# A nanobody against a plant CRM domain-containing protein

The target was a CRM domain-containing protein from flowering plants (Mesangiospermae), and the binder was a nanobody.

Target sequence: MGVGKDGVTHNMLDDVHNHWRRAEAVRIKCLGIPTLDMDNVCFHLEDKSGGKVIYRHLNVLLLYRGRNYDPKNRPMIPLMLWKPRAPIYPKLVKNVADGLTFEETKELRNQGLNSLALMKLTRNGVYVNVVQRVRDAFETEEVVRLDCTYVGTSDCKRIGVKLRDLVPCIPILFKDEQIILWRGKSDQENQASYKNEPSNL

Starting nanobody: EVQLVESGGGVVQPGGSLRLSCAASGFFLRLNSMAWYRQAAGIERELIASIGGFGRIVYVDSVKGRFTISRDNSENTMYLQMNSLRAEDTGLYYCARPNKSQPGGIYWGQGTLVTVSS

Structure prediction before any mutation:
């Protein structure tokens, strides 16, 4: 069973409850953009299934049905489920980044494009470590490049928006399925104070 | 086109002070992490201090409280103020910037010699 781009679906929950007829826990494998925020995935799985995540390693979860689960009287699947949505973009990247001149913005973009990729992201990949890798890189770097070749332009932008909010950081360029992220002027020691509330993204 | 030019090295007695400068060209210093390294004879270069593009500063323990890294973005110049100098601070001091187009790449200056002797 798995969580992917469509999130927690009716069919996925139906499969979970069918499996819970025979076993107390079900193995769930998560792929793609949802794995950028595994806490959010776990929240929606628990909220929509009524179960409990009892084991988590990377993109793999064990979802426990509960001590009092009755296979013959299983819970109804909620009407309101989690389907990750594309962000609405009037403008994702400004021509001049806040707090920089035009020439400084151009320099950061060029440095990002010319740098080695921090990592490569693939369609339906496992992204559990991406946020932390970007945070770690920003300890010593001001700009990073993520190589998203073959992910697709729309999914590159979705990844960029999630990283903007999760790291946090400022996407400054999307080009040729490359994502250029700037640390921003914010004091990096404040990253841990960013909220971890559930997200529909 | 990236160039780093150190200056300010010299001979000083223990307990004395020196101020090193690193003039940068070919890039905006305020957008980049910068560092000072030192190299004693027969030893690999060691990081001693760094300053992030927007001001995060890190020192190694052996210089903490004695050395101060700073920069002047309008002159595109980084500084290292060295106080309470000791004989073990003797060495060649380099400024450095990461070169992210290559694995482990670094742009180095030519170095400036600091000698602490009685």

Residues are numbered sequentially along each chain, not by an antibody scheme. All structures and outcomes described here were predicted by computation, and none was measured.

## The site

The site was rich in glutamate. In the nanobody's first binding loop, CDR1, F28 lay against target E103, E104 and E107, R30 formed a salt bridge with E104, and L31 rested on E104, E107 and L108. In CDR2, F54 met target W182 and K185, while R56 paired with target E139. In CDR3, K100 paired with target E141, and P103 leaned on target L116.

Each mutant was compared with the parent sequence, meaning the best design up to that point.

## CDR3 beside target residues 114 to 116

The first mutant, S101Q, came out behind in the prediction. Serine had grazed target N114, S115 and L116, and the longer glutamine only brushed N114 and L116. Elsewhere, binder S33 and R56 lost their hydrogen bonds to the backbone of target T140 and E139, respectively, which suggests that the swap disturbed the seating of the other loops.

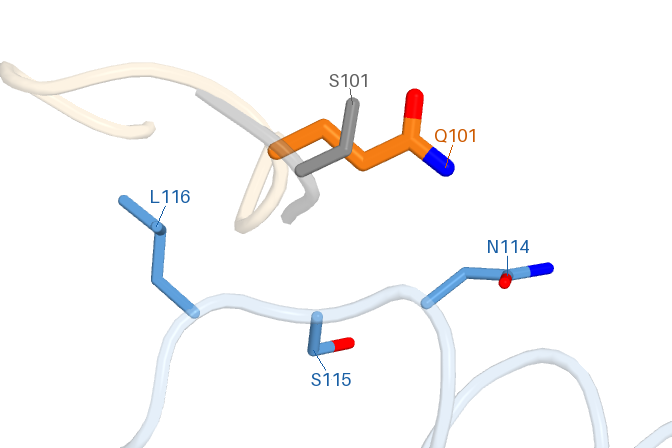
S101Q near target N114, S115 and L116, with the old side chain in gray, the new one in orange and target residues in blue. These views use one predicted model apiece and draw its polar contacts as dashes; the description keeps to bonds found in a majority of the models.

With S101K, predicted affinity fell sharply. A long, positively charged side chain replaced the lightly touching serine, and the nanobody could no longer be placed reliably. Lysine might seem suited to an acidic site, but the target residues beside this serine were uncharged. The starting design remained the parent sequence.

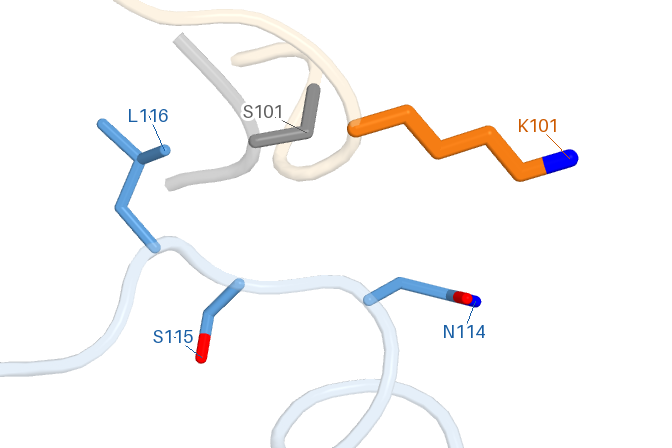
S101K beside target N114, S115 and L116.

## CDR1 and CDR2 against the acidic helices

L31F was predicted to strengthen binding. The phenylalanine kept leucine's contacts with target E104 and L108, gave up E107, and reached L100 and E142. Its broad ring probably covered more of the surface formed by the leucines and the nonpolar stems of the glutamates.

Nearby, binder N32 gained a hydrogen bond to target E107, and F54 settled against target E139 and R183, although binder R30, S33 and G53 lost hydrogen bonds. This mutant became the parent sequence.

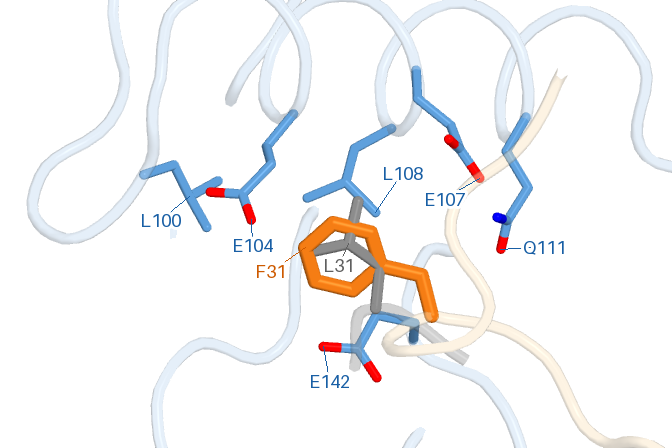
L31F among target L100, E104, E107, L108, Q111 and E142.

F28K+F54V+P103L was a far poorer predicted binder, with no dependable pose. It removed the aromatic ring lying on target E103, E104 and E107 and the one on E139, T140 and R183, along with the proline beside L116. Loss of ring packing is a plausible cause, but the swaps were not tested separately.

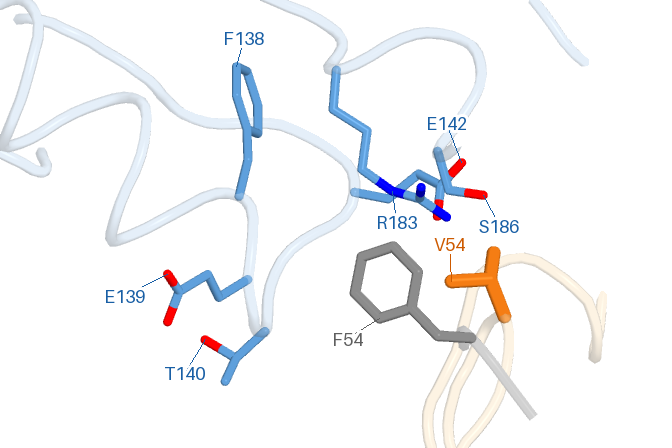
F54V, overlaid on the parent's pose, with target E139, T140, E142 and R183.

For S33M+F54N+P103G, the modelled interaction got stronger. N54 retained phenylalanine's contact with target R183 and used its amide to hydrogen-bond to the backbone of E139, so a ring was not essential here. Residue 33 had no stable target contact before or after, and G103 gave up proline's contact with target L116.

The backbones of binder F31 and G53 gained hydrogen bonds to target Q111 and R183, respectively. Binder S101 bonded to target E141, while K100 lost its hold on Q111 and E141. No single swap could be credited, and all three were carried forward.

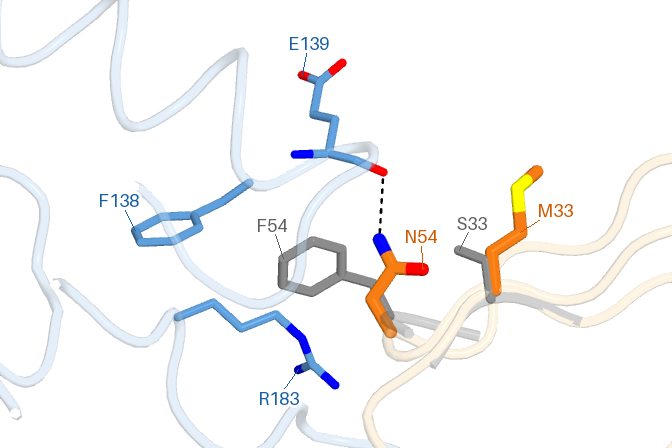
F54N and S33M, with the parent overlaid on the mutant's pose, near target F138, E139 and R183.

R30N+F31N+G55N came out far behind in the prediction, and its position on the target was uncertain. Asparagine could supply neither the charge that paired R30 with target E104 nor the ring that F31 laid against E104, L108 and E142. G55 had only skimmed target Q188, though replacing a glycine can also strain a loop.

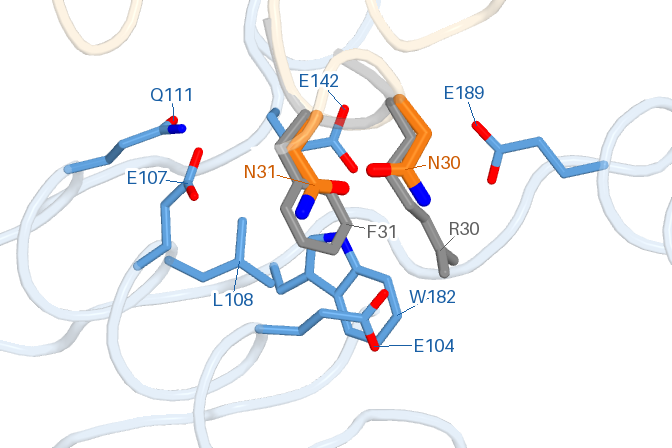
F31N and R30N, overlaid on the parent's pose, with target E104, L108, Q111 and E142.

Predicted affinity also fell steeply with F27V+F28Y+R56H, which yielded no trustworthy pose. F27 had made only glancing contact with target E107, whereas F28 lay along E103, E104 and E107, and R56 rested on E139 and bonded to its backbone. Tyrosine's added hydroxyl or histidine's shorter reach may have mattered, as may a change in loop shape from valine.

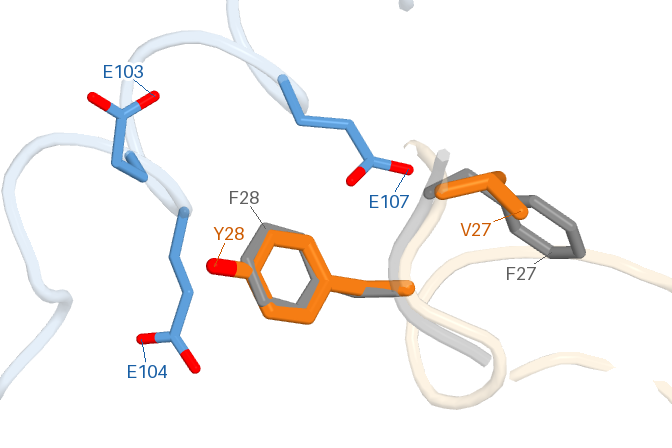
F28Y and F27V beside target E103, E104 and E107.

G52L+V58S+G105Q was a better predicted binder. Where glycine had made no lasting contact, L52 packed against target T140, while positions 58 and 105 still had no steady partner on the target. The pose shifted, bringing binder F31 against target W182, and the bond from binder S101 to target E141 was lost. Added nonpolar packing may explain the gain, although the other swaps could have acted indirectly. This mutant became the parent sequence.

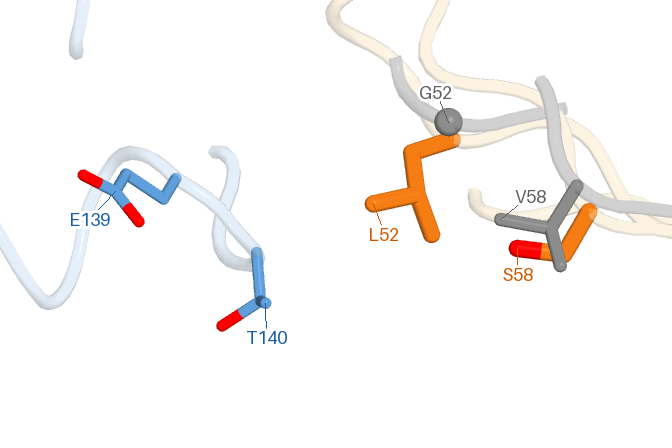
G52L and V58S with target E139 and T140.

## CDR3 and the loops alongside it

P98I+N99Q+S101L left predicted affinity about level. Positions 98 and 99 made no steady target contact in either form. Serine 101 had grazed target N114, whereas leucine packed against E141 and formed a backbone-to-backbone hydrogen bond with L116. Binder F31 also reached target L100, and R56 regained its hold on target E139. These contacts do not explain the lack of improvement, and the parent sequence was kept.

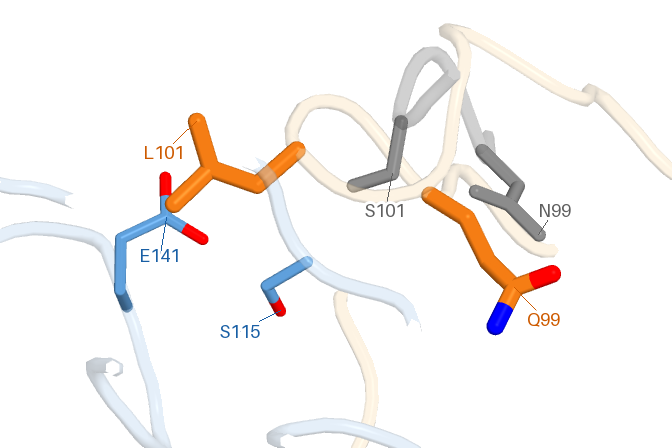
S101L and N99Q, with the parent overlaid on the mutant's pose, near target S115 and E141.

R30D+G53W+N54E was predicted to weaken binding greatly, and no reliable pose emerged. R30 had sat close to the like charge of target K185, but it also paired with E104, which aspartate would be expected to repel. Glutamate at 54 could not donate asparagine's hydrogen bond to the target E139 backbone. Tryptophan may also have crowded the spot where the G53 backbone bonded to target R183.

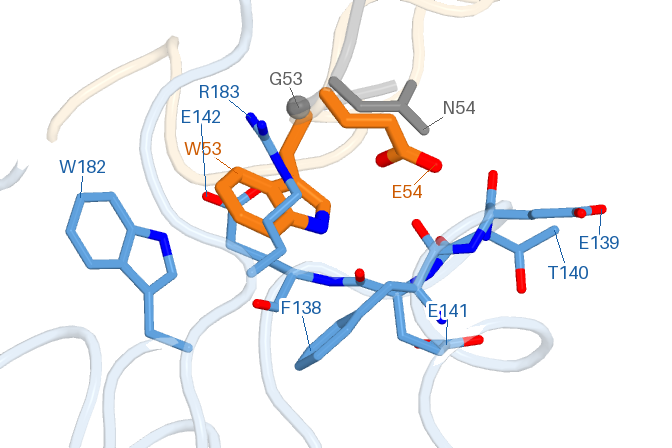
G53W and N54E, overlaid on the parent's pose, with target E139, E142, W182 and R183.

S101L alone made no appreciable difference to predicted binding and was not kept. Leucine turned serine's light touch on target N114 into a packing contact, without evident benefit. Bulk alone therefore seems a poor explanation for the glutamine and lysine results. Their length and polarity may have mattered, although they were tested in an earlier parent sequence.

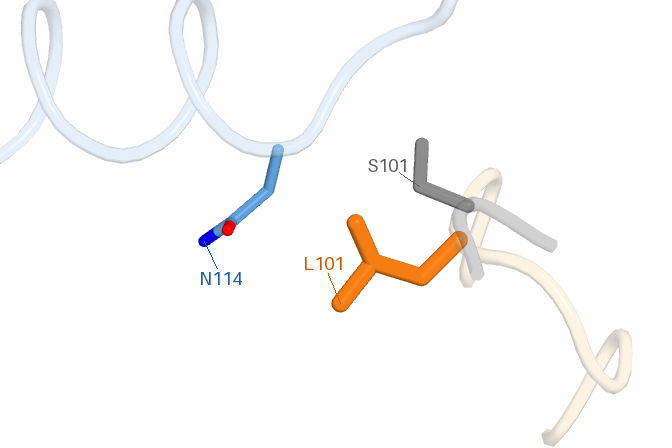
S101L beside target N114.

The modelled interaction got much weaker with F27H+F28N+Q102H, leaving the pose unresolved. Polar side chains replaced F27, at the edge of target E107, and F28, which had covered E103, E104 and E107. Histidine replaced a glutamine that rested on target N114. Loss of the F28 ring is a reasonable suspect, but its effect was not isolated.

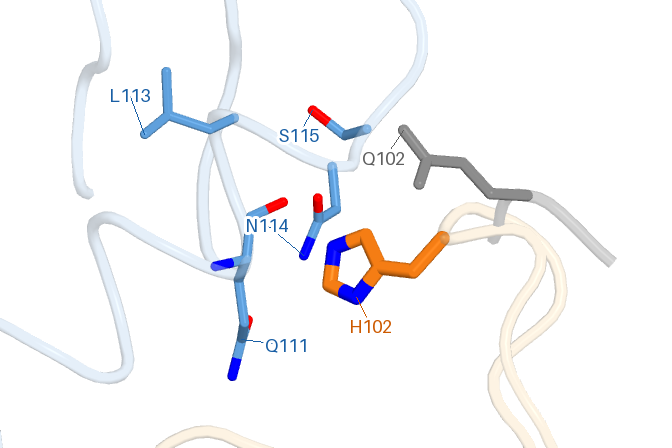
Q102H, overlaid on the parent's pose, with target Q111, L113, N114 and S115.

## The surface around target L108, E142 and R183

F31W+N32D+N54R lowered predicted affinity by a wide margin and gave no credible placement. F31 had fitted among target E104, L108, E142 and W182, where tryptophan may have been too large. N32 had hydrogen-bonded to target E107 and Q111, so aspartate would put a negative charge beside a glutamate. Arginine at 54 would likewise face the positive charge of target R183.

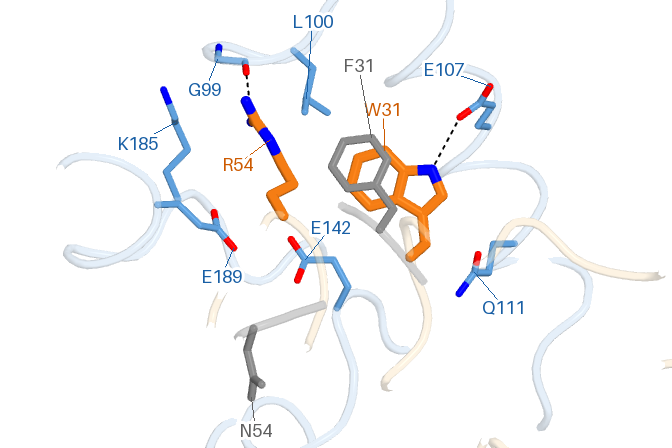
F31W and N54R with target L100, E107, Q111, E142 and K185.

F28N+F31N+N54W was also a much poorer predicted binder, and its pose could not be settled. Small amides replaced the rings that had covered the target helix from E103 to L108. Meanwhile, a bulky ring replaced the amide that had bonded to the target E139 backbone. Aromatic surface added in CDR2 apparently could not make up for these losses.

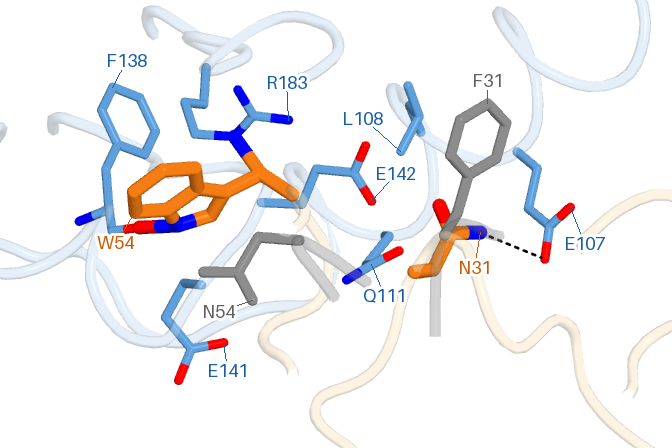
N54W and F31N with target E107, L108, Q111, E142 and R183.

F31L, a return to the starting residue, came out behind in the prediction. Leucine kept the packing on target E104 and L108 and the backbone hydrogen bond to Q111, but did not reach E142 or W182. This single swap mirrored the earlier L31F result, supporting the inference that the ring helped by spanning the gap from the helix to the neighbouring surface.

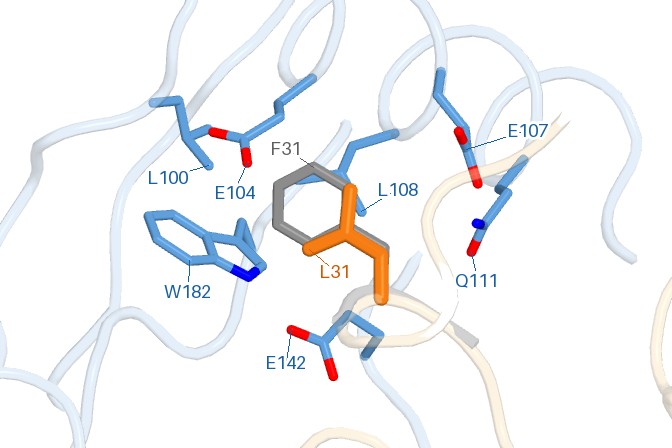
F31L among target E104, L108, Q111, E142 and W182.

With F27L+R30F+G53Y, predicted binding weakened markedly, and no dependable pose remained. F27 had scarcely met target E107, but replacing R30 removed the charge that paired with target E104. Tyrosine at 53, like tryptophan before it, may have obstructed the backbone's approach to target R183. The parent sequence was unchanged.

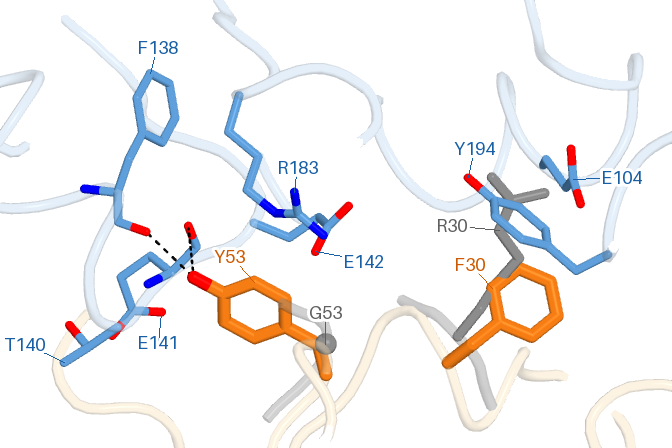
G53Y and R30F, with target residues including E104, T140, E142 and R183.

## The whole interface

The best design carried L31F+S33M+G52L+F54N+V58S+P103G+G105Q. It was a far better predicted binder than the starting nanobody, and its interface was modelled with moderate confidence.

Final nanobody: EVQLVESGGGVVQPGGSLRLSCAASGFFLRFNMMAWYRQAAGIERELIASILGNGRISYVDSVKGRFTISRDNSENTMYLQMNSLRAEDTGLYYCARPNKSQGGQIYWGQGTLVTVSS

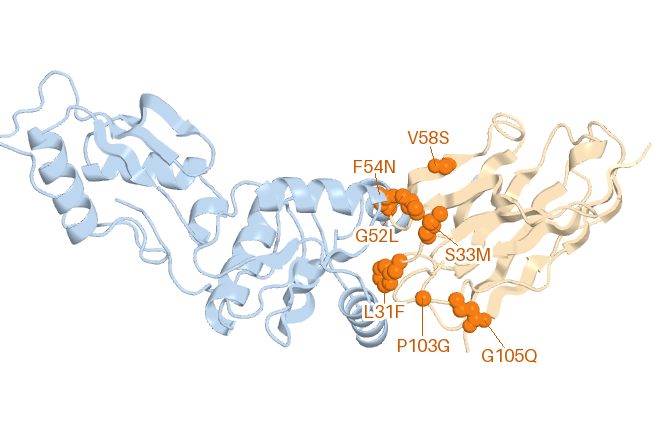
The final complex, with the target in pale blue, the binder in pale orange and side chains that differ from the start as orange spheres.

The predictions favored a binder anchored through CDR1, with phenylalanine at 28 along target E103, E104 and E107, and phenylalanine at 31 spanning E104, L108, E142 and W182. Position 31 had the firmest support, since single swaps tested it in both directions. Beside these rings, the favored design kept a positive side chain at 30 for target E104 and a neutral amide at 32 for E107 and Q111.

In CDR2, the predictions favored leucine at 52 against target T140, glycine at 53 next to R183, and asparagine at 54 for the E139 backbone, although these preferences came from combined swaps. CDR3 made less contact, chiefly through Q102 on target N114, and extra packing at 101 brought no predicted gain.

The changes to avoid, as far as the predictions showed, were glutamine or lysine at 101 and leucine in place of F31. Combinations that replaced F28, R30 or F31, put a large ring at 53, or introduced charge at 32 or 54 were also strongly disfavored.